# Nanobody against an *Edaphobacter* Hpt domain: reading the interface substitution by substitution

The target is an Hpt domain-containing protein from an unclassified *Edaphobacter*; Hpt domains typically relay phosphate groups in bacterial signalling. The binder is a nanobody. Nothing here was tested at the bench: the structures and the outcomes are all computed predictions.

Target sequence: MTNYSMTPISQPDPEIFALLEDLWKRHLPVTRERLDLLQQAVQMAVAGSLDETKRDEAQTVAHKLAGNLGMFGYREAGEIAGEIEHHFKTLVPSAANELSTYMQRLLASLDGHI

Starting nanobody: QVQLQESGGGLVQAGGSLRLSCAASGTLLSYSNAGWYRQAPGKEREFVATINVVAVTDYADSVKGRFTISRDNAKNTVYLQMNSLKPEDTAVYYCAVTKVSNPGTKYWGQGTQVTVSS

Co-folded model of the target and the binder:
Amino acid sequence: MTNYSMTPISQPDPEIFALLEDLWKRHLPVTRERLDLLQQAVQMAVAGSLDETKRDEAQTVAHKLAGNLGMFGYREAGEIAGEIEHHFKTLVPSAANELSTYMQRLLASLDGHI
Amino acid sequence: QVQLQESGGGLVQAGGSLRLSCAASGTLLSYSNAGWYRQAPGKEREFVATINVVAVTDYADSVKGRFTISRDNAKNTVYLQMNSLKPEDTAVYYCAVTKVSNPGTKYWGQGTQVTVSS
């Protein structure tokens, strides 16, 4: 006799969890590439060497990260990526100071998922 | 498992230079903060320099202007360029790495001896 427990309405089927985890893992190379680009852009911004082409690219990448991380359920990480996008959009001297902090928080918020 | 291997130590005359290297394996320095510490005989281990994931650096006052920490993420290696060395810099130098995702855990190398003769 197969007896399965009623799964609470808030707990998805184990097969659904496995599929979502697999999709996240397949997306990881793109996520890592975006994080690498963002780290380099933040480094250039802090050093005062970020040109407009690289700034615009970093803003776009941060936007995509924010949407993607949020979609996969990394809400805090997505919000941090959105803050990074905002700082690149309106980059002023004080924004460069805060980008290092936000980048560290972004990487930490992903808690070994990358 | 994280492993750190320092190299580049040795004997040098005061006023000379050395470059230390720390090759990491088992973790990516791209997602880690790294640093150098040193311990002279009979003294506690002391901070020398750090570099974070976006290359912001910090230095002990005693080495500012003489030492430069840097990283090469492609080689998974962190460096310490030591110029204008003094006998007081004589110590075992240790590389340390902290993952940004787990800041409570610090990984250490075995150390490399630097001896500065007067």
């Amino acid at each position: 006799m197969t007896n399965y427990s009623m799964t609470p309405i808030s707990q998805p089927d184990p097969e659904i969890f496995a599929l979502l985890e697999d999709l996240w893992k397949r997306h990881l190379p793109v996520t890592r590439e975006r994080l690498d680009l963002l780290q380099q852009a933040v480094q250039m911004a802090v050093a005062g060497s970020l040109d407009e082409t690289k700034r615009d690219e970093a803003q776009t990448v941060a936007h995509k990260l924010a949407g993607n991380l949020g979609m996969f359920g990394y809400r805090e990480a997505g919000e941090i990526a959105g803050e990074i996008e905002h700082h690149f959009k309106t980059l002023v001297p004080s924004a460069a100071n805060e980008l290092s902090t936000y980048m560290q928080r972004l990487l930490a918020s992903l808690d070994g998922h990358i | 498992q994280v492993q750190l291997q320092e190299s580049g130590g040795g004997l040098v005359q005061a006023g000379g230079s050395l470059r230390l290297s720390c090759a990491a394996s088992g973790t990516l320095l791209s997602y880690s903060n790294a640093g150098w510490y040193r311990q002279a005989p009979g003294k506690e281990r002391e901070f020398v320099a750090t570099i974070n994931v976006v290359a912001v650096t910090d230095y002990a006052d005693s080495v500012k202007g003489r030492f430069t920490i840097s990283r090469d993420n492609a080689k998974n290696t962190v460096y310490l360029q030591m110029n204008s060395l003094k006998p007081e810099d004589t110590a075992v130098y240790y590389c340390a790495v902290t993952k940004v995702s787990n800041p409570g855990t610090k990984y250490w190398g075995q150390g490399t001896q630097v001896t500065v003769s007067s």

Residue numbers simply count along each chain, so they won't match the usual antibody schemes.

## How the starting design sits

All three CDR loops of the binder lie on a mostly helical face of the target. In CDR1, the backbone of Ser30 hydrogen-bonds to the target's Gln39, and Tyr31 rests against the target's Leu107 and Ile114. In CDR2, Val53 meets target residues Gln104 and Leu107, Val54 meets Val42, Ser100 and Met103, and Ala55 sits on Gln43. In CDR3, Val100 covers the target's Leu107 and Ala108, while Ser101 contacts its Asp111.

Below, "the template" is the best design so far. Every variant changed two binder residues at once, so credit or blame is usually shared.

## CDR2 and the tip of CDR3

The valine 54 to threonine, serine 101 to isoleucine variant is likely to bind the target less avidly than the template, so neither change was kept. The binder settled in a different pose. Thr54 touched only the target's Gln104, losing Val42, Ser100 and Met103. Ile101 left Asp111 for a wide patch including Leu35, Leu107 and Ile114. My inference is that the new greasy contacts didn't pay for the disturbed arrangement.

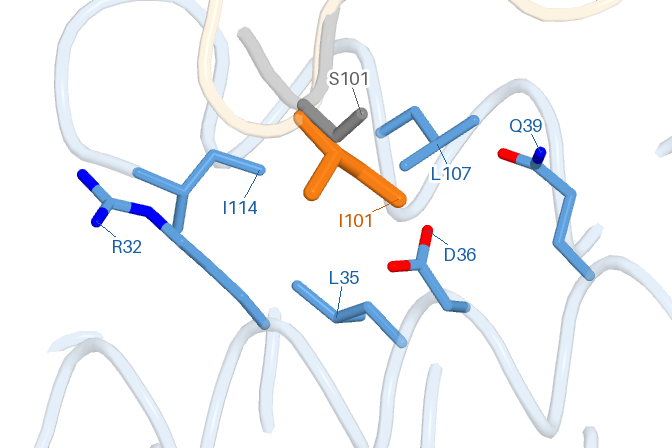
Serine 101 to isoleucine, with the old binder laid onto the new pose: old side chain gray, new one orange, and target residues Arg32, Leu35, Asp36, Gln39, Leu107 and Ile114 blue. These views use one predicted model apiece and draw its polar contacts as dashes; the text follows the consensus of the predictions, so the two can differ.

Honestly, the aspartate 58 to glutamate, proline 103 to lysine mutant looks like an improvement, as far as the predictions go, and both changes joined the template. Residue 58 is in CDR2 and residue 103 in CDR3. Neither had a steady target contact before or after. Glutamate keeps aspartate's negative charge and lysine adds a positive one, but the contacts don't explain the gain.

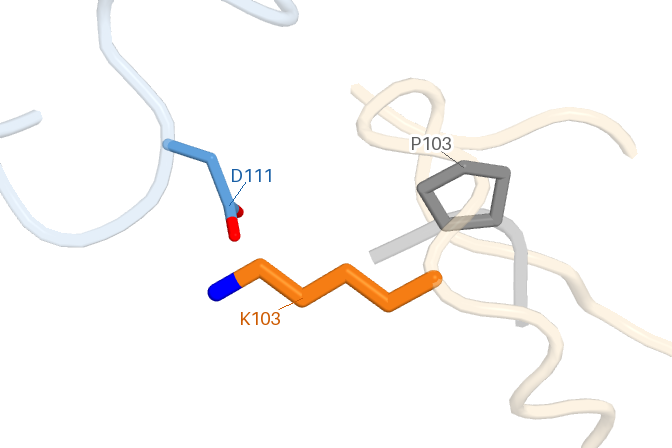
Proline 103 to lysine in CDR3, with the target's Asp111.

## The CDR2 contact with Gln104 and Leu107

Consequence of valine 53 to threonine plus lysine 103 to proline: much weaker predicted binding, and the template stood. The second substitution undid the earlier lysine. Val53 had held the target's Gln39 through its backbone and lain against Gln104 and Leu107. Thr53 kept the Gln39 bond and Leu107, and added hydrogen bonds to Gln104. Perhaps that polar gain didn't replace the lost greasy surface, though the proline may share the blame.

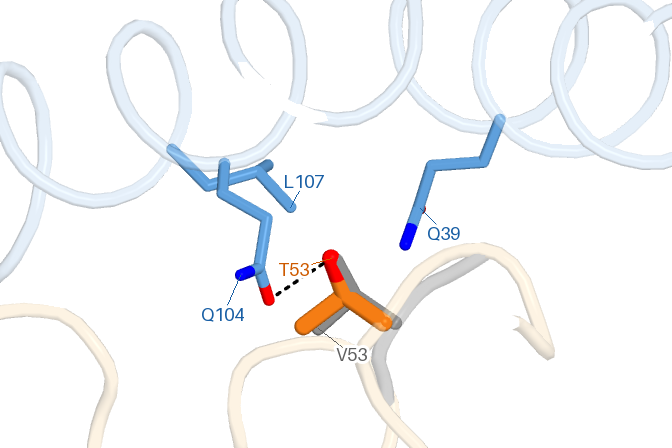
Valine 53 to threonine in CDR2, with target residues Gln39, Gln104 and Leu107.

For binding to the target, tyrosine 31 to leucine with asparagine 52 to aspartate is predicted to be strongly detrimental; neither was kept. Tyr31 had covered the target's Leu107 and Ile114, and Asn52 had only brushed Ser100 and Gln104. The variant could not be placed reliably on the target, so there are no new contacts to read. Leucine is greasy but lacks the aromatic ring, which may matter here.

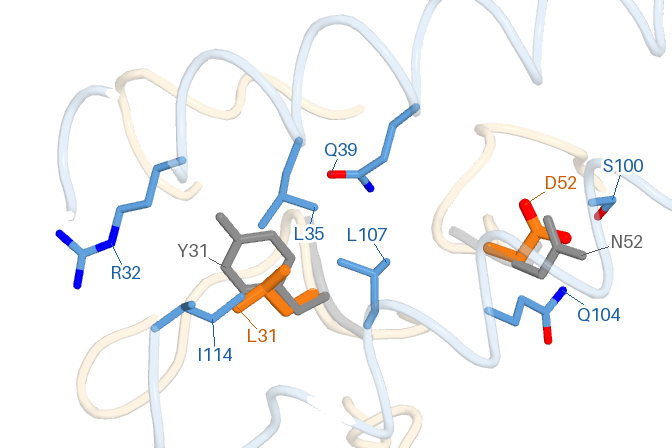
Tyrosine 31 to leucine and asparagine 52 to aspartate, with target residues Arg32, Leu35, Gln39, Ser100, Gln104, Leu107 and Ile114.

The valine 53 to threonine, serine 101 to alanine variant is likely to bind the target far less avidly than the template, which stayed unchanged. Before, Val53 made the contacts just described, and Ser101 hydrogen-bonded to the target's Asp111. Afterwards no trustworthy placement remained. Alanine has no hydroxyl to offer Asp111, a plausible part of the loss, but threonine 53 came along too.

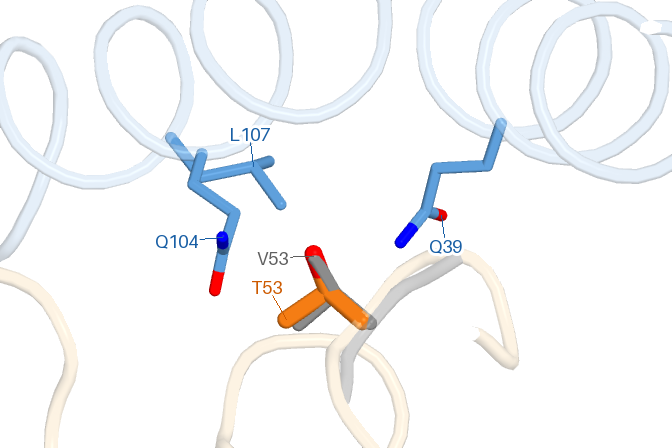
Valine 53 to threonine, with target residues Gln39, Gln104 and Leu107.

Honestly, the serine 32 to asparagine, valine 53 to isoleucine mutant looks like an improvement on the computed evidence, and both changes were carried forward. Ile53 kept the backbone bond to the target's Gln39 and the contacts with Gln104 and Leu107, and added Met103. Residue 32, in CDR1, had no steady contact either way, while neighbouring Tyr31 gained a hydrogen bond to the target's Asp36. The larger greasy side chain probably helped, but asparagine 32 can't be ruled out.

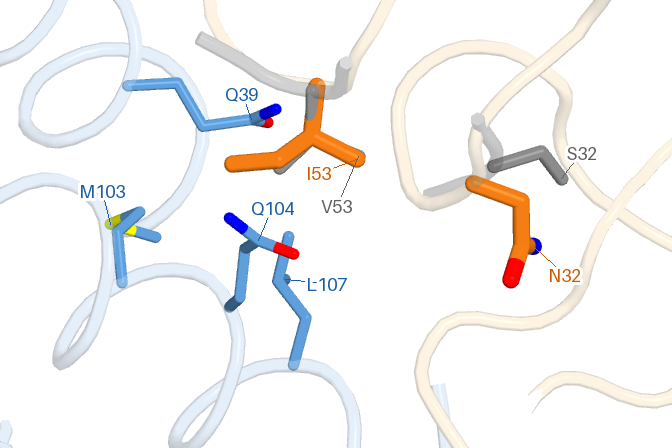
Valine 53 to isoleucine and serine 32 to asparagine, with target residues Gln39, Met103, Gln104 and Leu107.

Consequence of isoleucine 53 to leucine plus alanine 55 to valine: much weaker predicted binding, so the template kept Ile53 and Ala55. Leu53 touched the same target residues as Ile53: Gln39, Met103, Gln104 and Leu107. Val55 still sat on the target's Gln43, as alanine had. The listed contacts therefore don't explain the drop.

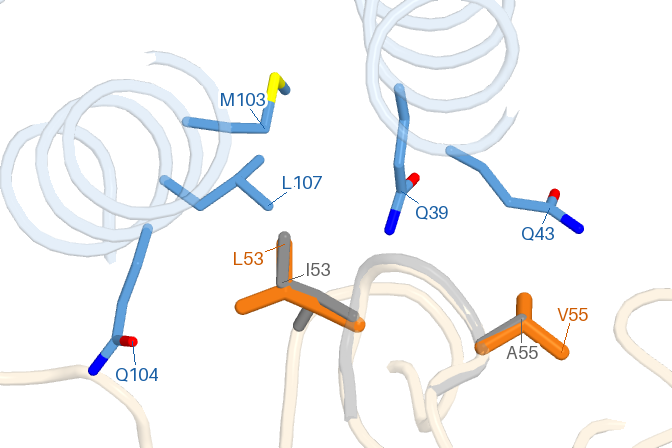
Isoleucine 53 to leucine and alanine 55 to valine, with target residues Gln39, Gln43, Met103, Gln104 and Leu107.

For binding to the target, asparagine 33 to aspartate with isoleucine 53 to threonine is predicted to be strongly detrimental, and both were dropped. Thr53 kept the backbone bond to the target's Gln39 and the contact with Leu107, but lost Met103 and Gln104. Asp33, in CDR1, merely grazed Gln104, where asparagine had no steady contact. A smaller, more polar residue 53 likely covers this patch less well, though the new charge at 33 may also count.

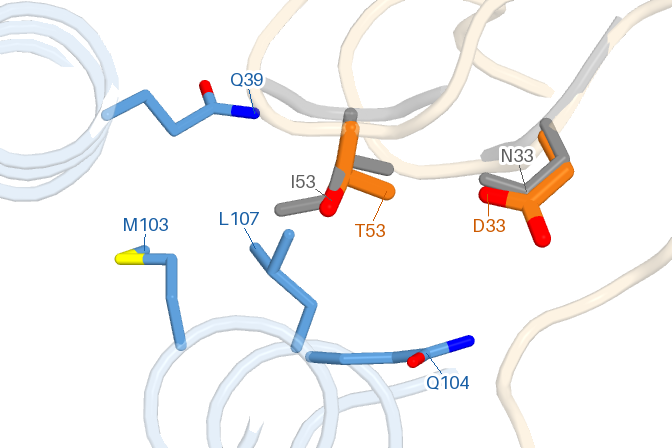
Isoleucine 53 to threonine and asparagine 33 to aspartate, with target residues Gln39, Met103, Gln104 and Leu107.

## The CDR1 tip, near Asp36 and Leu107

The serine 30 to arginine, glycine 104 to aspartate variant is likely to bind the target more avidly than the template, and it became the new template. Arg30 kept the backbone bond to the target's Gln39 and added a salt bridge with its Asp36. Residue 104, in CDR3, had no steady contact before or after. Opposite charges meeting at Asp36 offer a sensible reason, but aspartate 104's share is unknown.

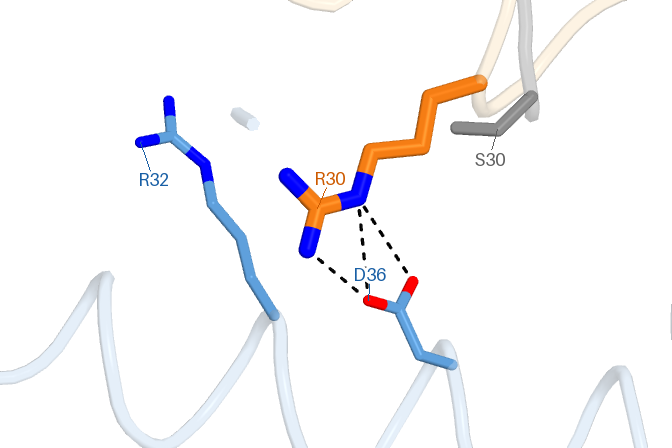
Serine 30 to arginine in CDR1, with target residues Arg32 and Asp36.

Honestly, the tyrosine 31 to phenylalanine, asparagine 52 to isoleucine mutant looks like a big step backward in the predictions, and neither change was kept. In the template, Tyr31 lay against the target's Leu35, Leu107 and Ile114, and Asn52 skimmed Gln104. No dependable placement survived. Phenylalanine keeps the ring and loses only the hydroxyl, so the collapse could owe as much to isoleucine 52.

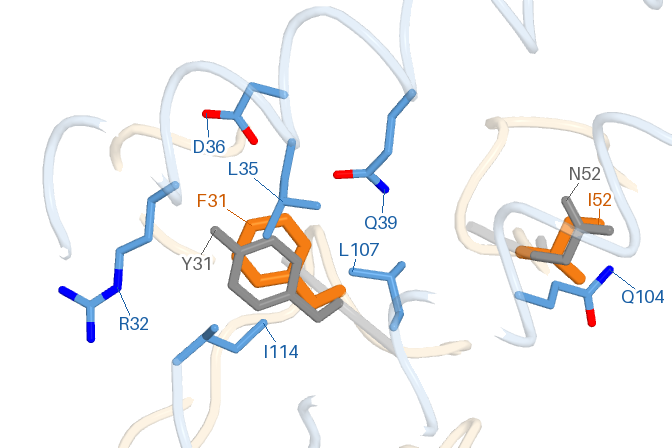
Tyrosine 31 to phenylalanine and asparagine 52 to isoleucine, with target residues Arg32, Leu35, Asp36, Gln39, Gln104, Leu107 and Ile114.

Consequence of tyrosine 31 to proline plus valine 56 to alanine: much weaker predicted binding, with the template retained. Tyr31 had the same three greasy neighbours as above, and Val56, in CDR2, only skirted the target's Val46. Again the binder could not be placed with confidence. Proline has no aromatic ring to cover those neighbours, the likelier problem given how little Val56 touched.

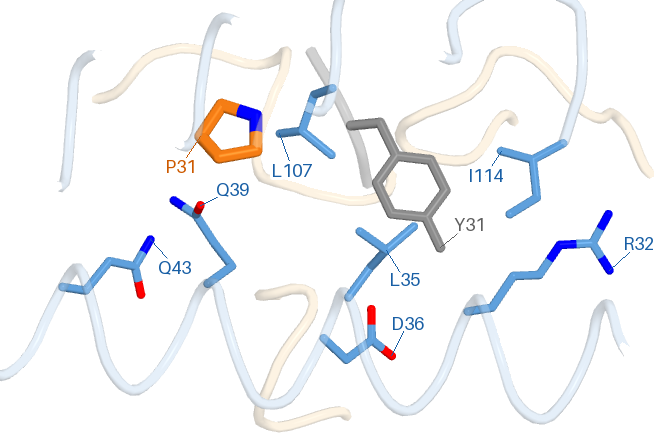
Tyrosine 31 to proline, with target residues Arg32, Leu35, Asp36, Gln39, Gln43, Leu107 and Ile114.

## CDR1 and CDR2 working together

For binding to the target, tyrosine 31 to tryptophan with isoleucine 53 to valine is predicted to be neutral, and the template was left as it was. Trp31 kept the target's Leu35, Leu107 and Ile114 and added Arg32 and Gln39. Val53 lost Met103, and the binder's Thr27 lost its hydrogen bond to the backbone of the target's Ile114. The larger aromatic surface may have offset those losses.

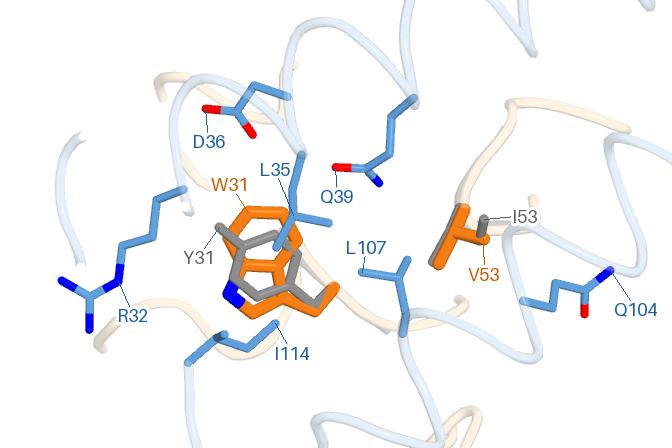
Tyrosine 31 to tryptophan and isoleucine 53 to valine, with target residues Arg32, Leu35, Asp36, Gln39, Gln104, Leu107 and Ile114.

The threonine 27 to valine, isoleucine 53 to leucine variant is likely to bind the target far less avidly than the template, so both were rejected. Thr27's side chain had bonded to the backbone of the target's Ile114; Val27, with no hydroxyl, had no steady contact. Leu53 kept Gln39, Gln104 and Leu107 but lost Met103. Either loss could contribute.

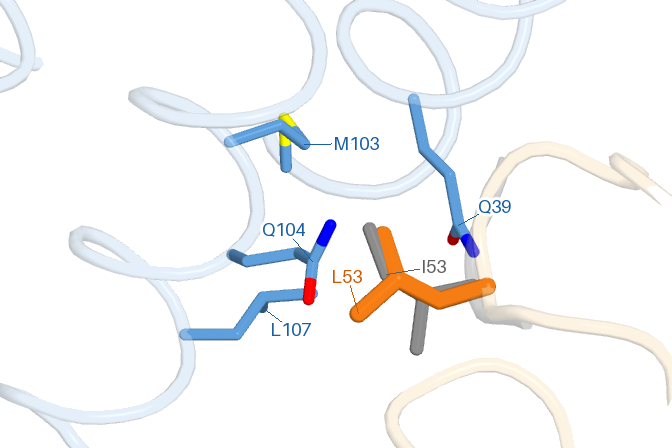
Isoleucine 53 to leucine, with target residues Gln39, Met103, Gln104 and Leu107.

Honestly, the tyrosine 31 to valine, isoleucine 53 to glutamate mutant looks like a large step backward, computationally speaking, and the template held. Tyr31 and Ile53 had together covered the target's Leu35, Met103, Gln104, Leu107 and Ile114. The variant had no reliable placement. Valine removes the ring and glutamate puts a charge beside greasy residues, so both probably hurt.

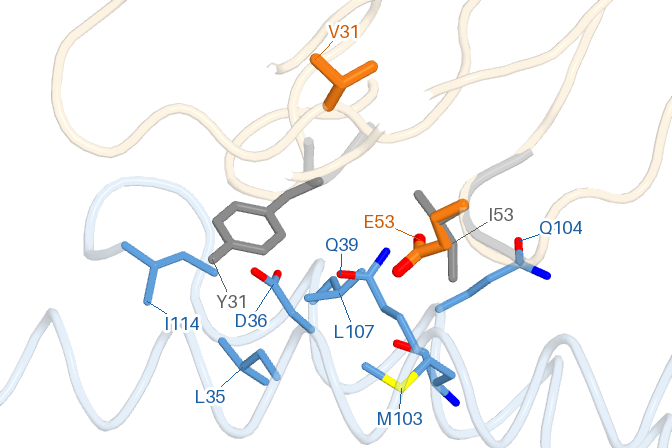
Tyrosine 31 to valine and isoleucine 53 to glutamate, laid onto the earlier design's pose, with target residues Leu35, Asp36, Gln39, Met103, Gln104, Leu107 and Ile114.

Consequence of arginine 30 to tryptophan plus lysine 99 to arginine: much weaker predicted binding, and neither was adopted. Arg30 had its salt bridge with the target's Asp36, and Lys99, in CDR3, had one with Asp111. The variant's placement was unreliable. Tryptophan can't supply the positive charge, whereas arginine 99 still could, so I'd suspect residue 30 first, without proof.

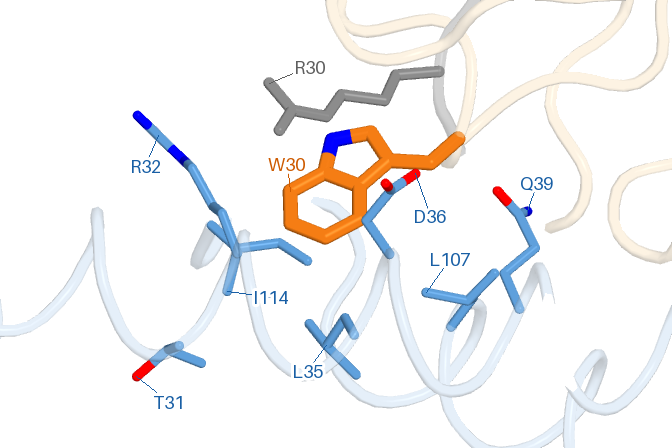
Arginine 30 to tryptophan, with target residues Thr31, Arg32, Leu35, Asp36, Gln39, Leu107 and Ile114.

For binding to the target, threonine 27 to valine with valine 54 to tyrosine is predicted to be strongly detrimental, and the template stayed put. Val54 had touched the target's Val42 and Gln43; Tyr54 added Gln39, Met103 and hydrogen bonds to Ser100. Yet Ile53 lost Met103, Gln104 and Leu107, and Thr27's bond to Ile114 vanished. The bulky tyrosine may have crowded out Ile53.

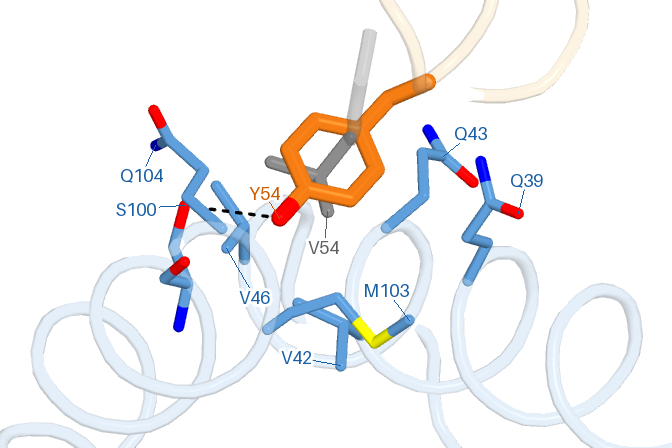
Valine 54 to tyrosine, with target residues Gln39, Val42, Gln43, Val46, Ser100, Met103 and Gln104.

## The assembled interface

The best design overall is the template set by arginine 30 and aspartate 104, which also carries asparagine 32, isoleucine 53, glutamate 58 and lysine 103. It is predicted to bind far better than the starting design, with moderate confidence in its interface.

Final nanobody: QVQLQESGGGLVQAGGSLRLSCAASGTLLRYNNAGWYRQAPGKEREFVATINIVAVTEYADSVKGRFTISRDNAKNTVYLQMNSLKPEDTAVYYCAVTKVSNKDTKYWGQGTQVTVSS

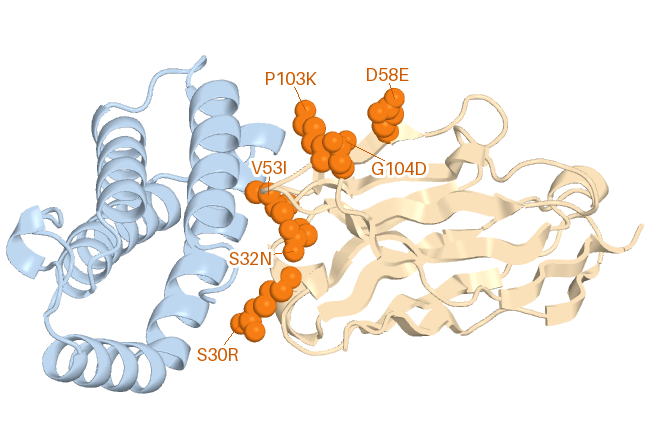
The whole final complex, target pale blue and binder pale orange, with the side chains that differ from the start as orange spheres.

## What this target wants from a binder

The predictions favor a greasy centre with polar and charged contacts around it. Position 31 seems to want a large aromatic: tyrosine served best, tryptophan held level alongside valine 53, and leucine, valine and proline all came with heavy losses. So did phenylalanine, though its partner clouds that case.

Position 53 favors isoleucine, with valine workable. Threonine fared badly with three different partners and leucine with two; glutamate failed alongside a change at 31. Position 54 is best left as valine, since threonine and tyrosine both came with losses.

Around the rim, the predictions favor arginine at 30 facing the target's Asp36, threonine at 27 for the backbone of Ile114, and lysine 99 and serine 101 near Asp111. The changes at 32, 58, 103 and 104 came with gains that contacts don't explain, so treat them as unproven passengers.

Above all, avoid judging a substitution by its own new contacts. Isoleucine 101 and tyrosine 54 both gained plenty, while neighbouring contacts were lost and predicted binding fell.